# How does a nanobody hold a bacterial SWIM-type domain?

What stands out where this nanobody meets its target, a bacterial SWIM-type domain-containing protein? A tryptophan in a strand, contacted by several binder residues, with acidic residues and a methionine-rich patch around it.

Target sequence: MDLPIVVSMNPMLYTDRSGQKWAVSGEHWVEVPDALTLDEVGKYMIVEQRETPAVSRDVRSWQVQGSKGNTYTVTDNGGTWTCTCPGFGWRRKCKHVEAQKNESR

Starting nanobody: QVQLQESGGGLVQAGGSLRLSCATSTHLSSDYIVAWFRQAPGKEREFVAVLWLGGGTTDYANSVKNRFTISRDNAKNTVYLQMNSLKPEDTAVYYCAAVNRRGLRVISRSDYNWGQGTQVTVSS

Predicted starting complex, target first:
Amino acid sequence: MDLPIVVSMNPMLYTDRSGQKWAVSGEHWVEVPDALTLDEVGKYMIVEQRETPAVSRDVRSWQVQGSKGNTYTVTDNGGTWTCTCPGFGWRRKCKHVEAQKNESR
Amino acid sequence: QVQLQESGGGLVQAGGSLRLSCATSTHLSSDYIVAWFRQAPGKEREFVAVLWLGGGTTDYANSVKNRFTISRDNAKNTVYLQMNSLKPEDTAVYYCAAVNRRGLRVISRSDYNWGQGTQVTVSS
Repeated sequence: MDLPIVVSMNPMLYTDRSGQKWAVSGEHWVEVPDALTLDEVGKYMIVEQRETPAVSRDVRSWQVQGSKGNTYTVTDNGGTWTCTCPGFGWRRKCKHVEAQKNESR
Repeated sequence: QVQLQESGGGLVQAGGSLRLSCATSTHLSSDYIVAWFRQAPGKEREFVAVLWLGGGTTDYANSVKNRFTISRDNAKNTVYLQMNSLKPEDTAVYYCAAVNRRGLRVISRSDYNWGQGTQVTVSS
């Protein structure tokens, strides 16, 4: 099989129990040198272009308007919701998160 | 050559949960990788989740992350896919697949042994 291989998900690096390092993208695995960094993974795996490159996680973000015209960011990071507004803080709740959850149902 | 059989599929309402099982004909050593895939009618088979038996490490497609969990019962020859918060777009035939990575430098879909699939239908 010729390298690099074409994959659909952003690669990650994984070191198995025997110390062997791998580039991994879902079902695709390629042995890589111990010294390989993520910046060099393109020698082994290339992500197929489909849309704007996505992060390796299921993260969604929305821009919302505050009452004083400020713009805040609501983020759904794999089911963990946050907001950049001052009201979110230590309470980890705010109206912006609640509103976005209702619209995302 | 290891044989795989999926079970646990069925009809479930949106928002519901379902657990799929993948029984293997033999014990899978720590050299094995087990994965779940799914295929909706008219679409390509897509990756869902992977479990690396050597370290217990898992990974998931973005579309199912934090809703689906792949796991193994160490006492049994069975790998599971727990599917929570199901959506109509999760409707598909679900396949489990496994490969022994020993001696392979490159692993692609063609290297896996495949099960026959189990249908999951999520109604709105």

That tryptophan is the target's W29. In the starting model, binder residues I33, W52, R101 and I107 all contact it. Nearby, binder R101, R105 and R109 meet target D16, E31 and E27, while V106 and S108 lie against M1.

How far can this be trusted? Structures and binding effects alike are computed here, not observed in experiments. Numbering is sequential along each chain, not an antibody scheme. Each mutant is compared with the current lead, which at first is the starting nanobody.

## 1. N100R

What happens when N100, a CDR3 residue with no steady target contact, becomes a positively charged arginine? The mutation is predicted to be harmless, and the current lead stays as it is. R100 finds no steady contact either, which probably explains the small effect.

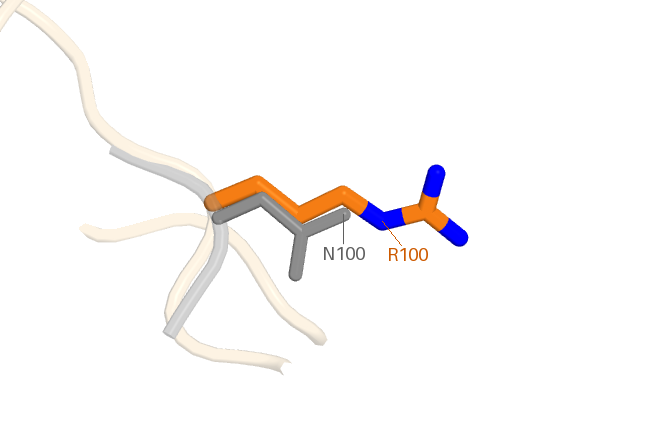
N100R, with the old side chain gray and the new one orange; no target residue is close enough to be drawn. Only one of the repeated predictions is pictured each time, with dashes for its possible hydrogen bonds; the text goes by what most predictions agree on, which may be fewer bonds.

## 2. I33Y

Can I33, the CDR1 residue resting on target W29, be exchanged for tyrosine? I33Y comes out behind in the prediction, so isoleucine stays. The model no longer settles on a reliable placement, leaving no contacts to interpret. Tyrosine's larger, more polar side chain may suit this spot less well.

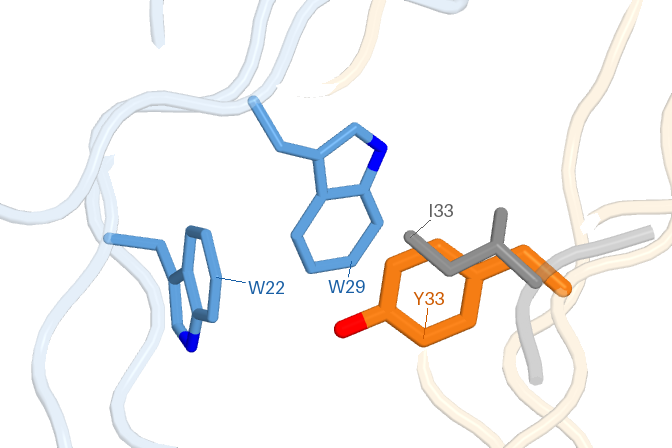
I33Y beside target residues W22 and W29.

## 3. Y112F

Does Y112 in CDR3 need its hydroxyl? Its side chain hydrogen-bonds to the backbone of target E27 and also lies against that residue; phenylalanine keeps the ring but loses the hydroxyl. The mutation is predicted to be harmful and is not kept. No dependable pose emerges, but losing the hydrogen bond is a likely reason.

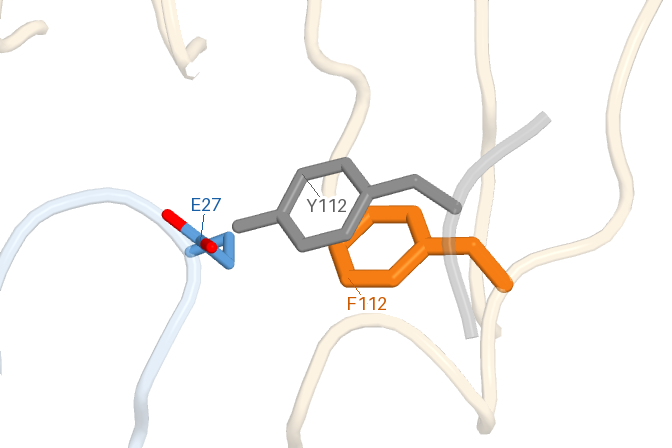
Y112F beside target residue E27.

## 4. D59E, R105T and V106T

What if three positions change at once? D59 in CDR2 only grazes M9 and M12. In CDR3, R105 contacts E31 and shares a backbone-to-backbone hydrogen bond with it, while V106 touches M1 and V30. Together, D59E, R105T and V106T are predicted to destabilize the complex, and the current lead is unchanged. With no trustworthy pose, blame cannot be divided, though R105T does remove a positive charge near acidic E31.

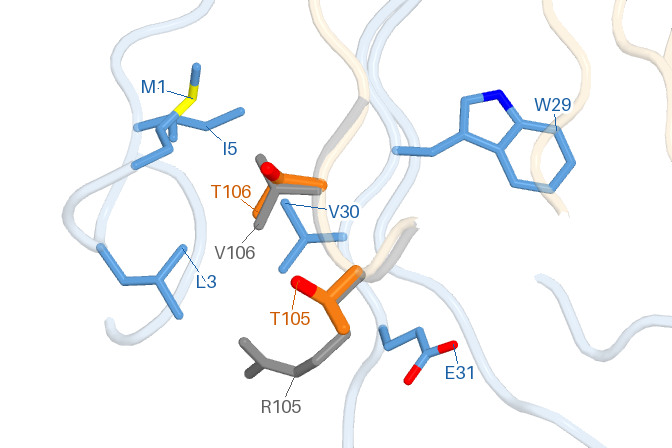
R105T and V106T, laid onto the earlier design's pose, near target residues M1, L3, I5, W29, V30 and E31.

## 5. R101K, V106A and S108D

Could a different CDR3 trio serve as well? R101 forms a salt bridge with D16 and touches W29, V106 meets M1 and V30, and S108 meets M1; the mutations are R101K, V106A and S108D. The mutant is predicted to be harmless overall, neither ahead nor behind, and is not carried forward. In a shifted pose, K101 keeps the salt bridge, as its positive charge allows. A106 retains only M1, while D108 hydrogen-bonds to H28 and W90. Gains and losses may offset each other.

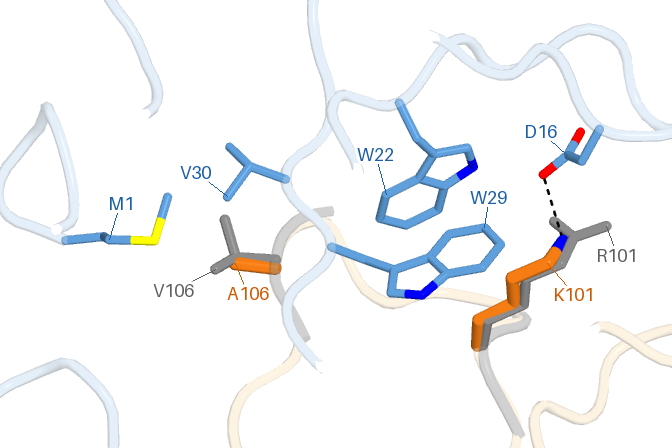
V106A and R101K, with the old binder laid onto the new pose, near target residues M1, D16, W22, W29 and V30.

## 6. I107N

How does polar asparagine fare at position 107? I107 in CDR3 lies against W29 and shares a backbone-to-backbone hydrogen bond with it. I107N comes out level in the prediction, so the current lead remains. The pose shifts: N107 keeps that bond, and its side chain adds hydrogen bonds to the backbones of E27 and W29. Meanwhile, Y112 loses its contacts with E27. The new polar contacts may compensate for that loss.

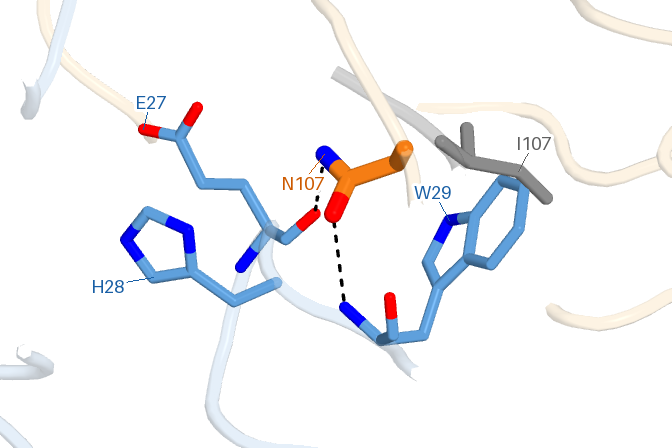
I107N, with the old binder laid onto the new pose, near target residues E27, H28 and W29.

## 7. L104M, R105G and Y112F

What does this CDR3 combination do? L104 only grazes W22 and E31, R105 contacts E31 through side chain and backbone, and Y112 binds E27 as before. With L104M, R105G and Y112F together, the mutant falls far behind in the prediction and is dropped. No reliable pose remains. Y112F was already predicted to be harmful alone, but the shares of the other two cannot be separated.

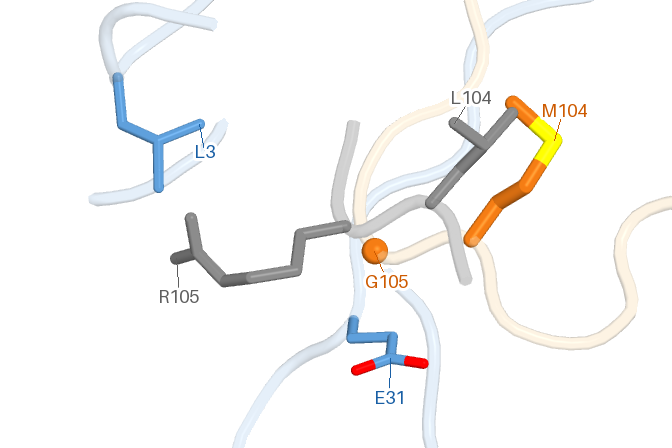
R105G and L104M near target residues L3 and E31.

## 8. S108V

Would a nonpolar side chain suit position 108? S108 in CDR3 touches only M1, and valine is larger and more hydrophobic. S108V is predicted to be helpful, and the mutant becomes the current lead. V108 reaches H28 as well as M1, so the likely benefit is greater nonpolar contact.

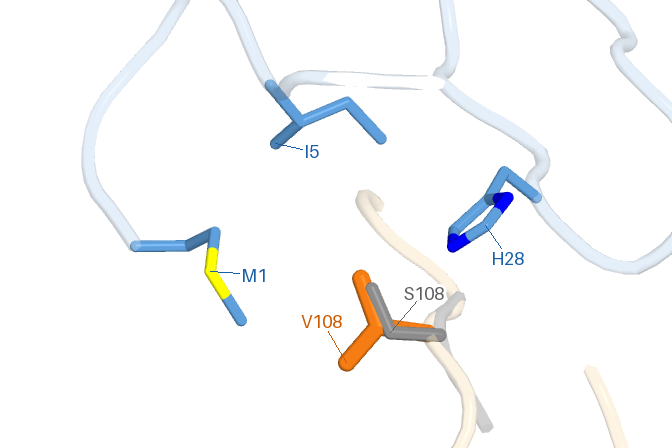
S108V near target residues M1, I5 and H28.

## 9. V106F, I107F and V108S

Can aromatic residues replace two neighbors while position 108 returns to serine? V106 touches M1 and V30, I107 touches W22 and W29, and V108 touches M1 and H28. V106F, I107F and V108S together are predicted to destabilize the complex strongly; the current lead stands. No usable pose is found. Two bulky rings may crowd this stretch, but the trio cannot show which mutation matters most.

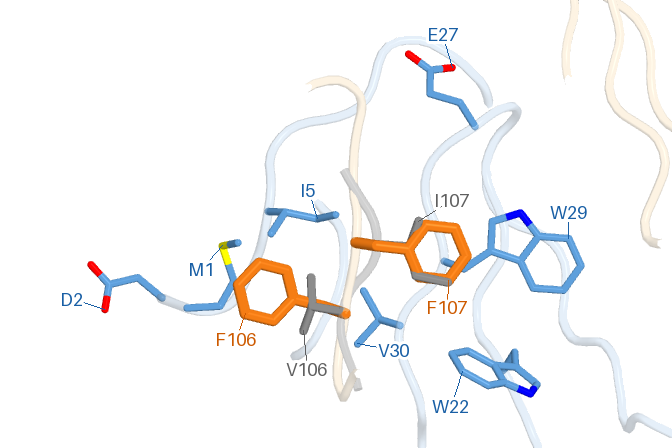
I107F and V106F, laid onto the earlier design's pose, near target residues M1, D2, I5, W22, E27, W29 and V30.

## 10. V106F

And what does V106F do alone, where valine meets M1 and V30? It comes out behind in the prediction, and V106 is retained. F106 still touches both target residues, so the listed contacts do not explain the result. Its extra bulk may simply fit less comfortably.

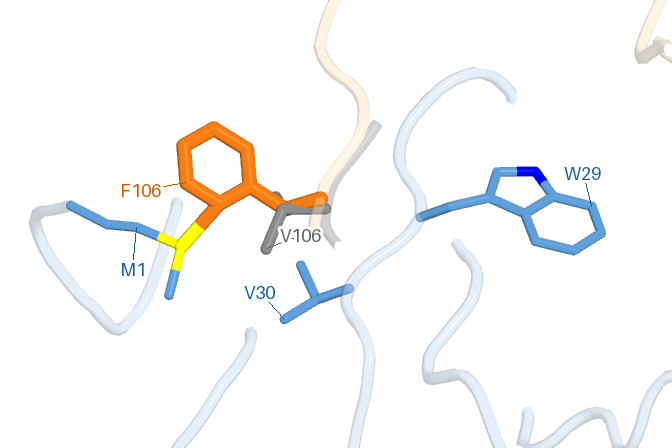
V106F, with the old binder laid onto the new pose, near target residues M1, W29 and V30.

## 11. T57L

Can position 57 in CDR2 do more? In the current lead, T57 barely reaches Y14; leucine is larger and nonpolar. T57L is predicted to stabilize the complex and becomes the new current lead. L57 now contacts M12, Y14 and W29, and D59 gains contact with M12. Hydrophobic contact is the probable reason.

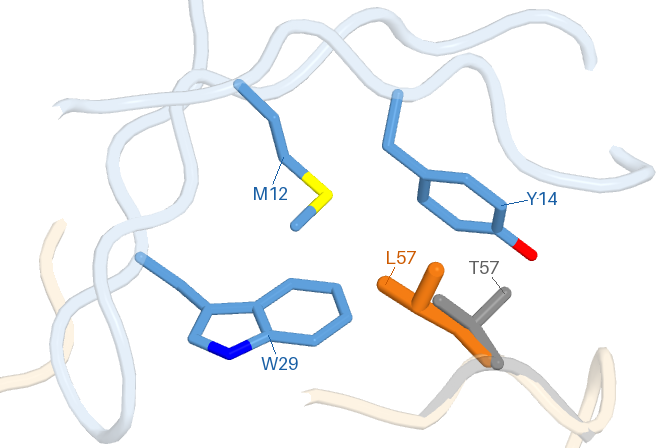
T57L, with the old binder laid onto the new pose, near target residues M12, Y14 and W29.

## 12. L57E, L104F and I107R

What if charge enters at two contact positions? L57 lies against M12, Y14 and W29, L104 grazes W22 and E31, and I107 binds W29. The mutant carrying L57E, L104F and I107R is predicted to be very harmful, and the lead holds. No reliable pose survives. Charged groups may sit poorly where nonpolar side chains met W29, but the three effects remain entangled.

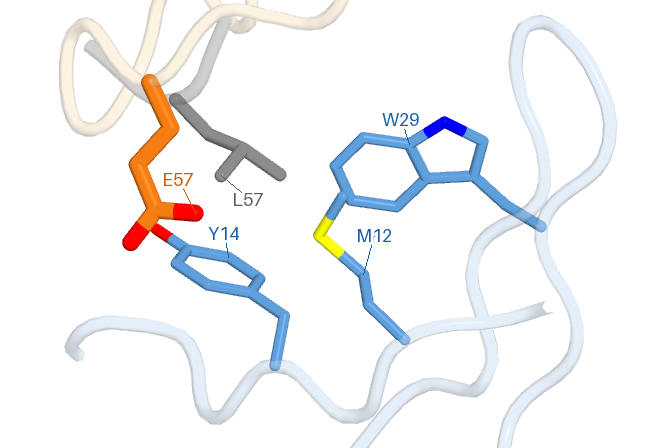
L57E, laid onto the earlier design's pose, near target residues M12, Y14 and W29.

## 13. R105D

Does the sign of the charge matter at position 105? R105 touches E31 and pairs with it backbone to backbone; R105D swaps positive for negative. The mutant comes out behind in the prediction and is not adopted. D105 keeps both kinds of contact, though the pose shifts. Repulsion between two acidic side chains is a plausible cause.

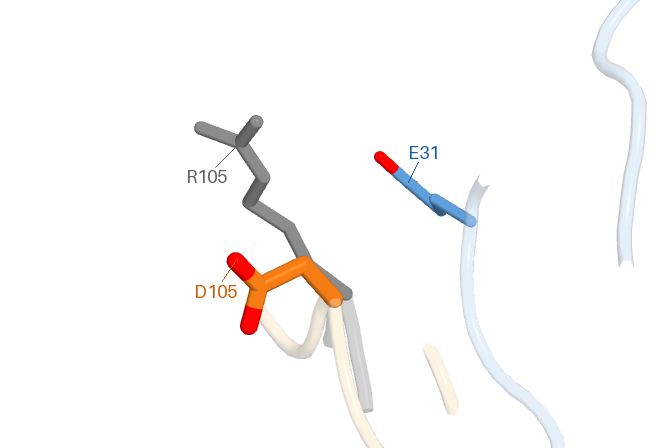
R105D beside target residue E31.

## 14. Y112N

Can a smaller polar residue stand in for Y112, which touches E27 and hydrogen-bonds to its backbone? Y112N is predicted to be strongly destabilizing, so tyrosine stays. The model offers no dependable pose. Asparagine is polar but lacks the aromatic ring, which may leave too little contact.

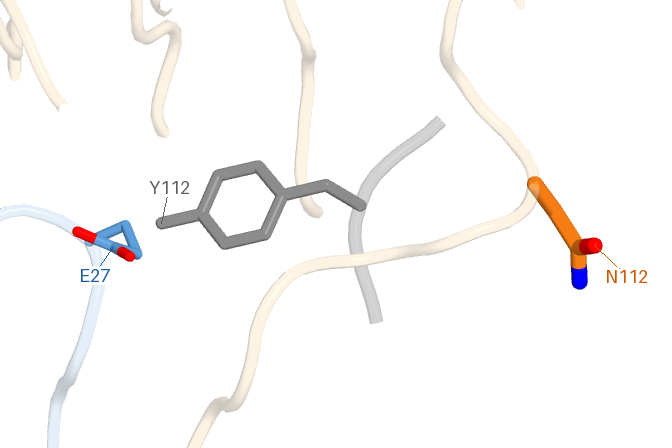
Y112N, laid onto the earlier design's pose, beside target residue E27.

## 15. I33M, L57G and I107T

What follows when three residues around W29 change together? I33 and I107 both lie against it, and L57 also reaches M12 and Y14. I33M, L57G and I107T as a set are predicted to be harmful, leaving the current lead in place. M33 still meets W29, but G57 only grazes Y14 and W29, and T107 keeps just its backbone bond. R101 also loses its salt bridge with D16. Reduced nonpolar contact is a reasonable explanation for the set.

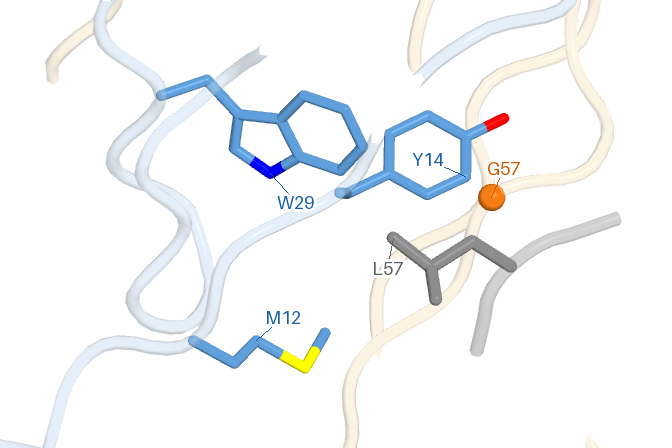
L57G near target residues M12, Y14 and W29.

## 16. G54T, L57R and L104F

Could another mixed set work? G54 in CDR2 grazes R17, L57 contacts M12, Y14 and W29, and L104 in CDR3 grazes W22 and E31. G54T, L57R and L104F together come out ahead in the prediction, and all three are carried forward. T54 grazes Y14 and R17, R57 keeps only M12, and F104 touches much what L104 did. Elsewhere, W52 gains contact with M12 and V24, and R101 with W29. The shifted pose may help, but no single mutation can claim the credit.

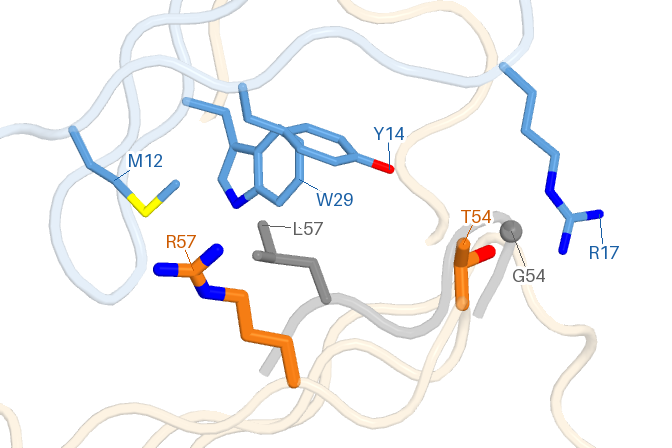
L57R and G54T near target residues M12, Y14, R17 and W29.

## What does this target want from a binder?

The last mutant is the overall best, and is predicted to be far ahead of the starting nanobody. It carries G54T, T57R, L104F and S108V.

Final nanobody: QVQLQESGGGLVQAGGSLRLSCATSTHLSSDYIVAWFRQAPGKEREFVAVLWLTGGRTDYANSVKNRFTISRDNAKNTVYLQMNSLKPEDTAVYYCAAVNRRGFRVIVRSDYNWGQGTQVTVSS

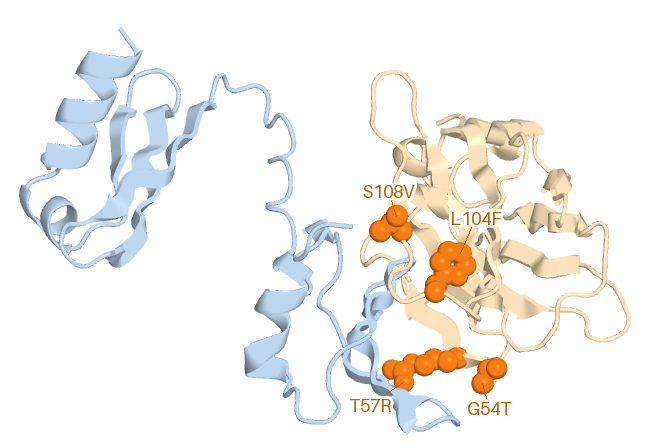
The whole final complex, with the target pale blue, the binder pale orange and the side chains that differ from the start shown as orange spheres.

Which positions carry the interface? The predictions favor nonpolar contact around W29, supplied by I33, W52 and I107. I33Y is predicted to be harmful, whereas I107N is harmless, so position 107 tolerates at least one polar residue. Beside M1, compact V106 is favored over phenylalanine, and V108 over serine.

Where does polarity belong? At Y112, the predictions favor both ring and hydroxyl: phenylalanine and asparagine each fare worse. R105 suits acidic E31, and aspartate there is best avoided. R101 and R109 pair with D16 and E27; lysine at 101 appears tolerable, though it was tested only within a set.

What remains uncertain? At position 57, leucine is predicted to help by itself and arginine succeeds within a set, while sets containing glutamate or glycine fail. L104F appears in both a failing and a succeeding set, so its own effect is unresolved, as is that of G54T.